# A nanobody against the MPN domain of Rpic_2712

A phenylalanine projects from a helix of the target, the MPN domain of the UPF0758 protein Rpic_2712 from Ralstonia pickettii. Hydrophobic and charged residues surround it on the helix and neighbouring strands. All structures and binding outcomes here are computed predictions, with no affinity measurements behind them.

Target: TFESAQSVKDFLRLTLGHRPHEVFACFFLDVRHRLIAWEELFRGTLTEARVYPREIAKRALHHNAAAVILAHNHPTGNTEPSESDVILTRELCRALAMLDVIVLDHMIVGRNHVYGFLEHGKM

Starting nanobody: QVQLVESGGGLVQAGGSLRLSCAASGSTLSNYAMGWYRQAPGKQRELVAAILFGELKYYADSVKGRFTLSRDNAKNTVYLQMNSLKPEDTAVYYCNVESAGSYWGQGTQVTVSS

The predicted pose of the binder on its target:
């Protein structure tokens, strides 16, 4: 089953860790935190990726999701969250909470490493 | 260490089909994320399809409905069934496995003639 933290990280390294551009993706989860869907939501060119809370909300409602895990990669390999990443994560948490959708974590993906906001106290 | 054996590439007419296989073997077998990337000449590498435990599947928009990824867990093998092939599917296809490390096959050429 897709229920372990390591399985999530393995999948993220496979799907995001070798991409030459930024990709923002979401896992959509039910009330028991089982996976409903995984979607790439935004793709950037070089340094520009735009993530709009309303677009994530639309997909969460489409899937009738109770929770999400956010993920994106840094093609440079640096998994340290930027100030923009932290601000965006907070905005998404607030926006989705108004729809009873909980952001469980945000993962930043490099080639051999995945940084989790939750385990590093950034959420 | 994981070793990957790829097969199934070749030349095919547009509208035809091919089935790619990637078998993973190694000294430590665990649940793997497996999938395929492709790279055409002069283009950036792109993710084609991915699978974890046979349950979670991803397909690039360009291949949805035409390609089917499946996994035989007993054999640690992933299959990419490619139907309704188009010239733009022409590329080297690379198997990728993520586990304790990142592992790649040597690539197999798929050429779709018009």
């Amino acid at each position: 089953t897709f229920e372990s933290a390591q399985s999530v990280k393995d999948f993220l390294r496979l799907t995001l860790g070798h991409r030459p551009h930024e990709v923002f993706a979401c896992f959509f989860l039910d009330v028991r935190h089982r996976l409903i869907a995984w979607e790439e939501l935004f793709r950037g060119t070089l340094t520009e990726a735009r993530v709009y809370p309303r677009e994530i909300a639309k997909r969460a409602l489409h899937h009738n999701a109770a929770a999400v895990i956010l993920a994106h990669n840094h093609p440079t390999g640096n998994t340290e969250p930027s100030e923009s990443d932290v601000i965006l994560t907070r905005e998404l948490c607030r926006a989705l909470a108004m729809l009873d959708v909980i952001v469980l974590d945000h993962m930043i993906v490099g080639r051999n490493h995945v940084y989790g906001f939750l385990e590093h106290g950034k959420m | 260490q994981v070793q990957l054996v790829e097969s199934g590439g070749g030349l095919v007419q547009a509208g035809g089909s091919l089935r790619l296989s990637c078998a993973a073997s190694g000294s430590t077998l665990s649940n793997y994320a497996m999938g395929w990337y492709r790279q055409a000449p002069g283009k950036q590498r792109e993710l084609v399809a991915a699978i974890l435990f046979g349950e979670l599947k991803y397909y690039a928009d360009s291949v949805k409905g035409r390609f089917t990824l499946s996994r035989d867990n007993a054999k640690n093998t992933v299959y990419l069934q490619m139907n309704s092939l188009k010239p733009e599917d022409t590329a080297v296809y690379y198997c990728n496995v993520e586990s304790a490390g990142s592992y790649w096959g040597q690539g197999t050429q798929v050429t779709v003639s018009s």

Numbering is sequential along each chain and follows no antibody scheme. Each round makes substitutions in the working design, the best nanobody so far. Residues belong to the nanobody unless marked as the target's.

## CDR2 between helix and strands

Round 1. In CDR2, Glu55 grazes target Thr1, and Leu56 rests against target Phe11, Leu35 and Trp38. Is complex formation favoured or disfavoured by changing glutamate 55 to valine and leucine 56 to isoleucine?

Prediction: Disfavoured. The variant has no reliable modelled position, so its contacts cannot explain the loss. The starting nanobody remains the working design.

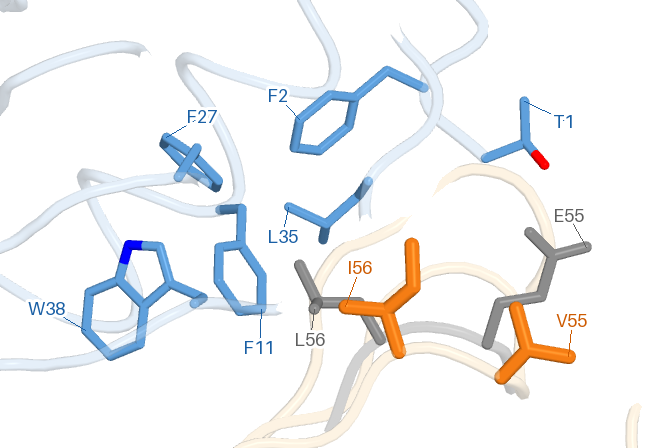
Leucine 56 to isoleucine and glutamate 55 to valine near target Thr1, Phe11 and Trp38, with old side chains gray, new ones orange and target residues blue. Only one of the repeated predictions is pictured each time, with dashes for its possible hydrogen bonds; some don't hold up in repeat predictions, and the text doesn't count them.

Round 2. Asn31 in CDR1 has no lasting contact, unlike Leu56. Does changing asparagine 31 to aspartate and leucine 56 to isoleucine lose or gain affinity?

Prediction: It loses affinity, and both substitutions are dropped. Placement is uncertain, but isoleucine, shared with round 1, branches nearer the backbone and may fit this version of the loop poorly.

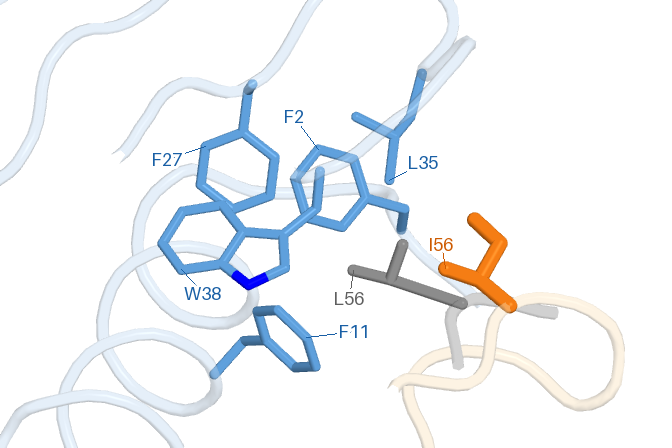
Leucine 56 to isoleucine beside target Phe11, Phe27, Leu35 and Trp38.

Round 3. Leu52 in CDR2 contacts target Phe2 and Phe11, while the backbone of Ser99 in CDR3 hydrogen-bonds to target Arg13. Is it true that leucine 52 to phenylalanine with serine 99 to glycine leaves binding unaffected?

Prediction: No, binding drops sharply, and neither is kept. No clear arrangement emerges. The ring may crowd the helix, or glycine may loosen CDR3.

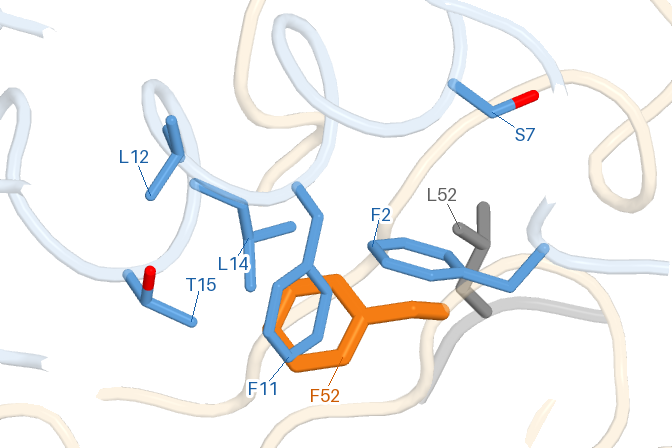
Leucine 52 to phenylalanine, overlaid on the earlier pose near target Phe2 and Phe11.

Round 4. Ala33 in CDR1 sits against target Asp10, Phe11 and Leu14. Leu56 and Tyr58 both touch target Trp38, and Tyr58 hydrogen-bonds to target Glu40. Are alanine 33 to threonine, leucine 56 to tyrosine and tyrosine 58 to isoleucine likely to harm binding?

Prediction: Yes, likely very harmful, so the set is discarded. The complex is unresolved, perhaps because three packing side chains change shape at once.

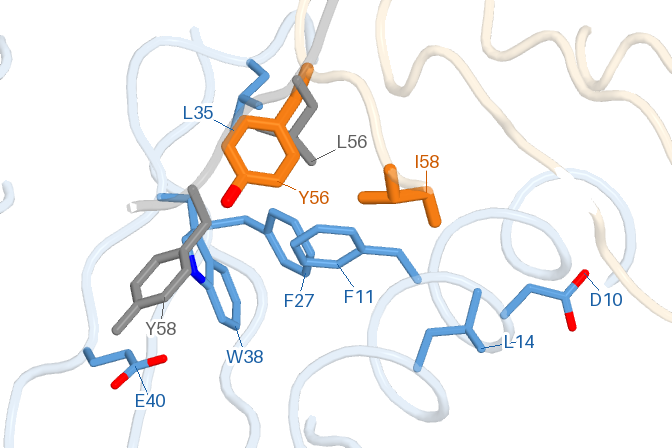
Leucine 56 to tyrosine and tyrosine 58 to isoleucine near target Phe11, Trp38 and Glu40.

## The helix face and its borders

Round 5. Ala33 meets the target helix, Phe53 in CDR2 leans on target Ser7, and Val97 in CDR3 has no regular partner. Do alanine 33 to tyrosine, phenylalanine 53 to alanine and valine 97 to threonine favour or disfavour complex formation?

Prediction: They strongly disfavour it and are dropped. The new contacts are unknown, though tyrosine plausibly overfills the space that alanine occupies.

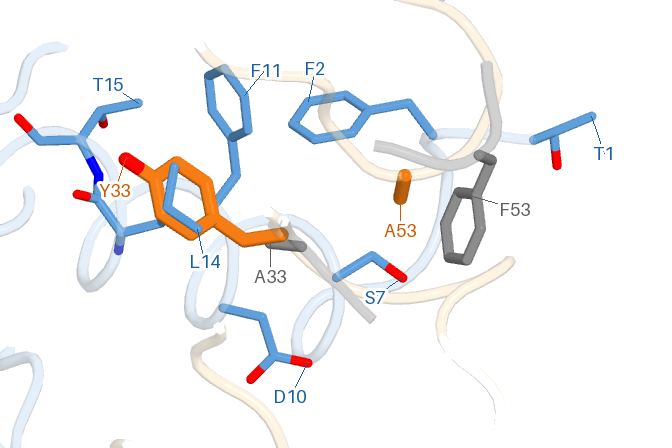
Alanine 33 to tyrosine and phenylalanine 53 to alanine, overlaid on the earlier pose near target Ser7, Phe11 and Leu14.

Round 6. Gly35 in CDR1 brushes target Leu14, Phe53 meets target Ser7, and Tyr58 meets target Trp38 and Glu40. Is affinity lost or gained with glycine 35 to leucine, phenylalanine 53 to methionine and tyrosine 58 to phenylalanine?

Prediction: Much affinity is lost, and the working design stands. Without a dependable model, crowding by the new leucine is only one possible cause.

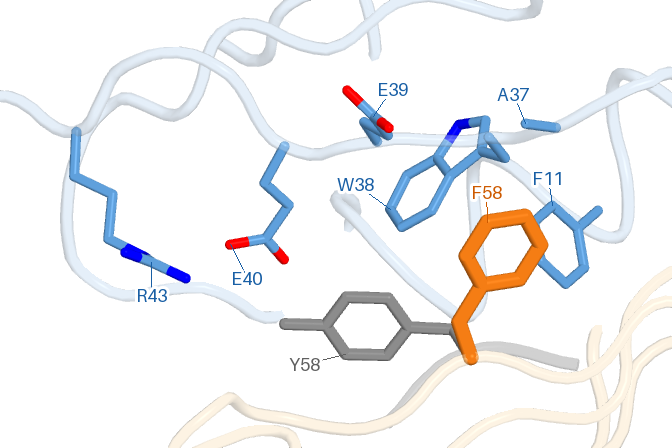
Tyrosine 58 to phenylalanine, overlaid on the earlier pose near target Trp38 and Glu40.

Round 7. Phe53 touches target Ser7, and Ser102 in CDR3 hydrogen-bonds to target His18. Would phenylalanine 53 to histidine and serine 102 to alanine leave binding unaffected?

Prediction: No, binding drops, and neither is retained. The geometry is uncertain, but removing the serine hydroxyl may cost a hydrogen bond.

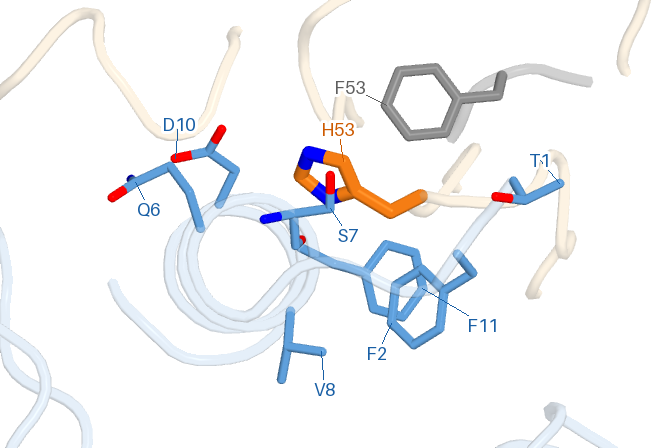
Phenylalanine 53 to histidine, overlaid on the earlier pose near target Ser7.

Round 8. In CDR1, Leu29 has no persistent contact and Met34 skims target Leu14. Glu55 just reaches target Thr1. Are leucine 29 to isoleucine, methionine 34 to valine and glutamate 55 to valine likely to be harmful?

Prediction: Yes, likely very harmful, and all are dropped. No convincing complex forms in the model. Positions 29 and 34 usually face into a nanobody, so CDR1 may lose internal support.

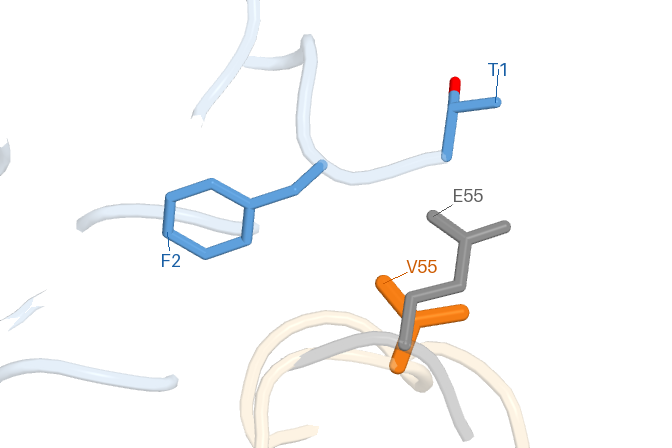
Glutamate 55 to valine, overlaid on the earlier pose near target Thr1 and Phe2.

Round 9. Met34 and Asn96 lightly touch target Leu14. Glu98 in CDR3 forms a salt bridge with target Arg13 and a hydrogen bond with target His18. Is complex formation favoured or disfavoured by methionine 34 to alanine, asparagine 96 to glycine and glutamate 98 to arginine?

Prediction: Strongly disfavoured, so none is kept. The variant cannot be placed reliably. Arginine probably repels target Arg13, although the two smaller residues could also weaken the fold.

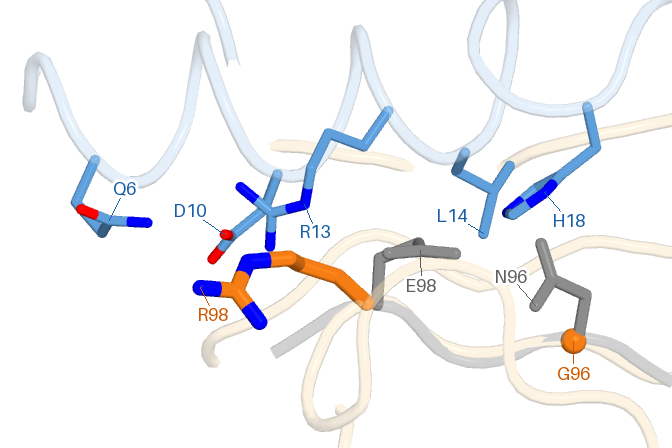
Glutamate 98 to arginine and asparagine 96 to glycine, overlaid on the earlier pose near target Arg13, Leu14 and His18.

Round 10. Met34 lies at the edge of target Leu14, and Tyr58 engages target Trp38 and Glu40. Does methionine 34 to phenylalanine with tyrosine 58 to methionine lose or gain affinity?

Prediction: It loses a great deal and is set aside. Its contacts are unclear, but a rigid ring at position 34 may disturb the packing beneath CDR1.

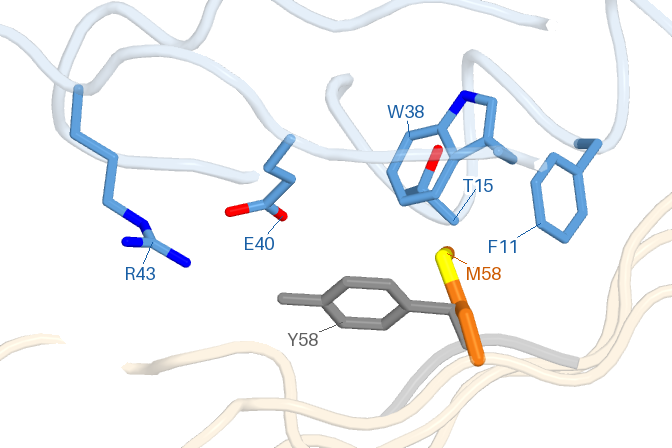
Tyrosine 58 to methionine, overlaid on the earlier pose near target Trp38 and Glu40.

Round 11. Ala33 nestles among target Asp10, Phe11 and Leu14, while Glu55 grazes target Thr1. Is it true that alanine 33 to lysine and glutamate 55 to leucine leave binding unaffected?

Prediction: No, binding falls steeply, and both are dropped. No trustworthy structure results. Lysine may be too long and too charged for this partly hydrophobic spot, despite target Asp10 nearby.

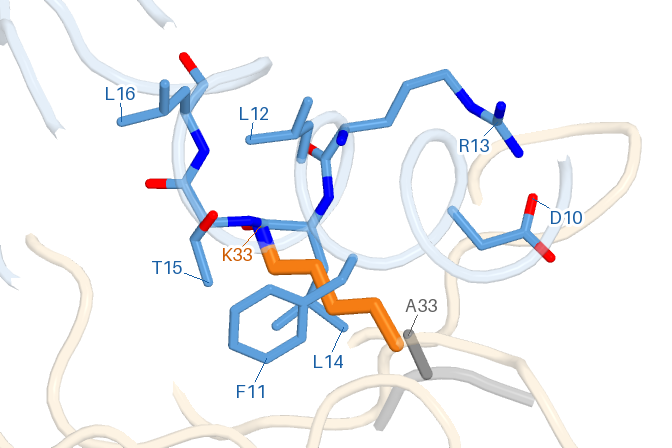
Alanine 33 to lysine, overlaid on the earlier pose near target Asp10, Phe11 and Leu14.

## The CDR2 turn and the target strands

Round 12. Leu52 lies against target Phe2 and Phe11, and Glu55 is close to target Thr1. Are leucine 52 to isoleucine and glutamate 55 to phenylalanine likely to harm binding?

Prediction: Yes, likely very harmful, so the working design is unchanged. The binding position is unsettled. Moving the branch point at position 52 may spoil its fit against the target's rings.

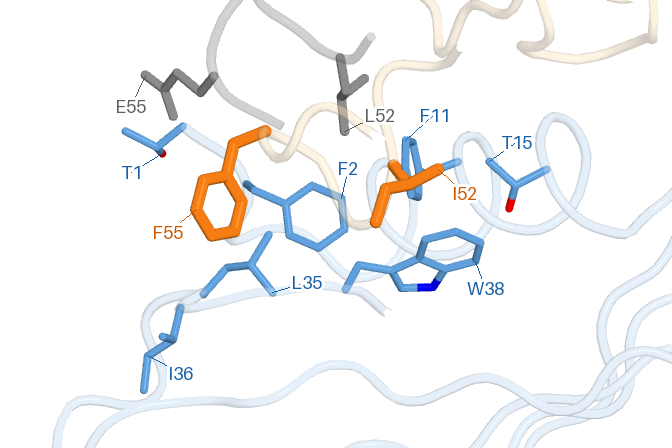
Glutamate 55 to phenylalanine and leucine 52 to isoleucine, overlaid on the earlier pose near target Phe2, Phe11 and Leu35.

Round 13. Phe53 contacts target Ser7, Glu55 brushes target Thr1, and Leu56 meets target Phe11, Leu35 and Trp38. Is complex formation favoured or disfavoured by phenylalanine 53 to glycine, glutamate 55 to phenylalanine and leucine 56 to isoleucine?

Prediction: Favoured, and all three enter the working design. Gly53 has no stable contact, Phe55 skims target Leu35 and Ile36, and Ile56 sits against target Phe11, Leu35 and Ala37. Both Phe55 and Ile56 appear in earlier losing variants, so glycine may let the turn adjust to accommodate them. No variant tests that alone.

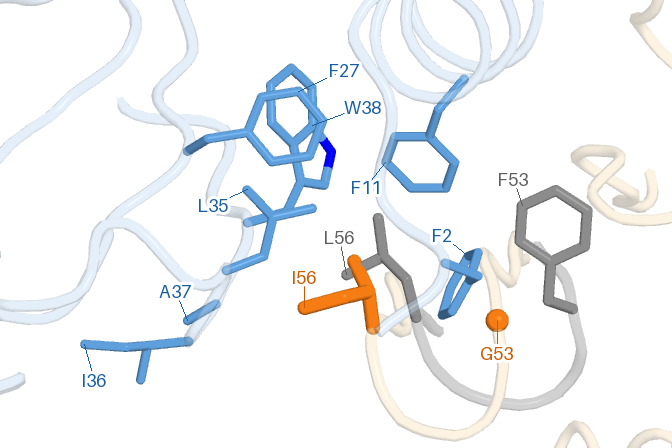
Leucine 56 to isoleucine and phenylalanine 53 to glycine near target Phe11, Leu35 and Ala37.

Round 14. Asn31 now grazes target Ser7, while Tyr58 still touches target Trp38 and hydrogen-bonds to target Glu40. Does asparagine 31 to aspartate with tyrosine 58 to serine lose or gain affinity relative to the working design?

Prediction: It gains affinity, and both carry forward. Asp31 lightly touches target Thr1 and Ser7, and Ser58 rests on target Phe11. The tyrosine's hydrogen bond appears dispensable here. A smaller side chain may let CDR2 settle closer, though either substitution could contribute.

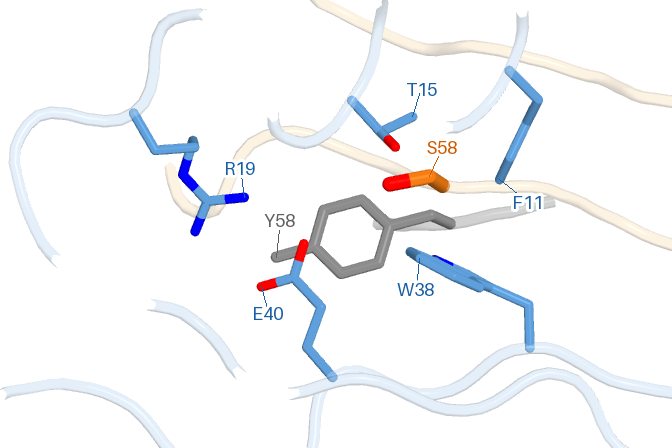
Tyrosine 58 to serine near target Phe11, Trp38 and Glu40.

Round 15. Met34 skims target Leu14, and Ile56 now fits among target Phe11, Phe27, Leu35, Ala37 and Trp38. Would methionine 34 to leucine and isoleucine 56 to tryptophan leave binding unaffected?

Prediction: No, binding drops sharply, and neither is kept. The model gives no firm placement. Tryptophan may overfill the hydrophobic pocket, and replacing Met34 may unsettle CDR1.

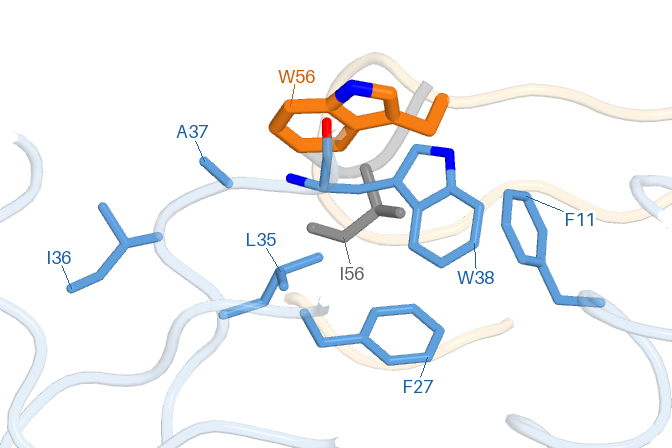
Isoleucine 56 to tryptophan near target Phe11, Phe27, Leu35 and Trp38.

Round 16. Ser30 in CDR1 just reaches target Thr1, and Gly53 brushes target Glu3. Leu52 contacts target Glu3, Ser7, Val8 and Phe11. Are serine 30 to leucine, leucine 52 to phenylalanine and glycine 53 to phenylalanine likely to be harmful?

Prediction: Yes, likely very harmful, and the set is discarded. The arrangement is in doubt, but the added rings may crowd the helix, as suspected for Phe52 in round 3.

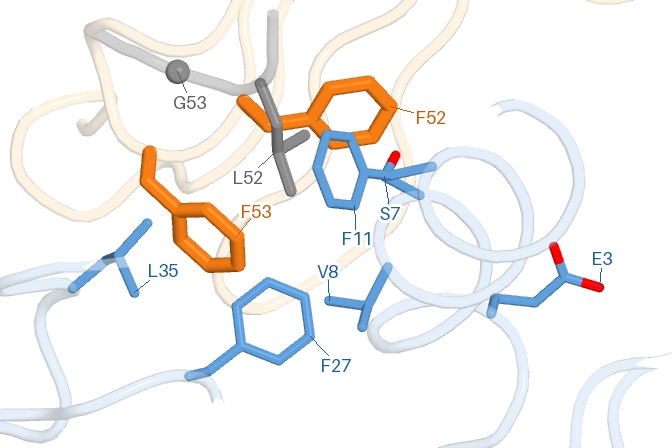
Leucine 52 to phenylalanine and glycine 53 to phenylalanine near target Glu3, Ser7, Val8 and Phe11.

Round 17. Thr28 in CDR1 has no consistent contact, and Phe55 only grazes target Ile36. Is complex formation favoured or disfavoured by threonine 28 to serine and phenylalanine 55 to valine?

Prediction: Favoured, and both are kept. Ser28 still lacks a partner, whereas Val55 settles against target Ile36. Compact valine may suit the strand in this remodelled loop, despite appearing in earlier losses, but its effect is not isolated.

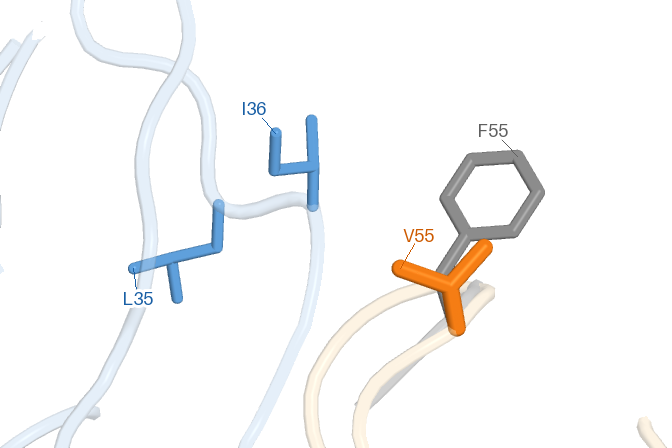
Phenylalanine 55 to valine beside target Leu35 and Ile36.

## The whole interface

The best design comes from round 17 and is predicted to bind far better than the start. It carries Ser28, Asp31, Gly53, Val55, Ile56 and Ser58.

Final nanobody: QVQLVESGGGLVQAGGSLRLSCAASGSSLSDYAMGWYRQAPGKQRELVAAILGGVIKSYADSVKGRFTLSRDNAKNTVYLQMNSLKPEDTAVYYCNVESAGSYWGQGTQVTVSS

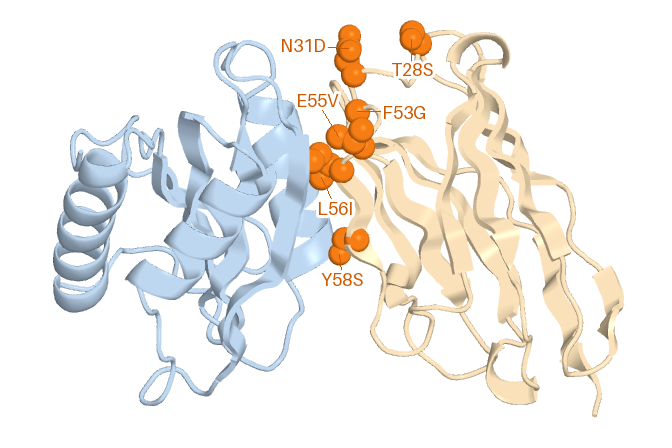
The final complex, with the target pale blue, the nanobody pale orange and side chains that differ from the start as orange spheres.

The predictions favour surrounding target Phe11 with small or aliphatic side chains: Ala33, Ala50, Leu52, Ile56 and Ser58. Ile56 also reaches the hydrophobic strand surface, Val55 covers target Ile36, and Gly53 may give the turn the freedom it needs. These CDR2 choices are best treated as a set, since Val55 and Ile56 together fare worse in the starting loop.

Around that centre, framework Leu47 meets target Thr15, and two acidic residues form salt bridges: Glu98 with target Arg13, and framework Asp61 with target Arg43. The charge match is imperfect, as Glu98 lies near target Asp10 and Lys64 near target Arg43.

The predictions argue against enlarging Ala33, replacing Leu52 or Met34, putting an aromatic ring at position 56, or reversing the charge at position 98, although each warning rests on combined substitutions. They favour compact packing around target Phe11, with acidic partners for the target's flanking arginines.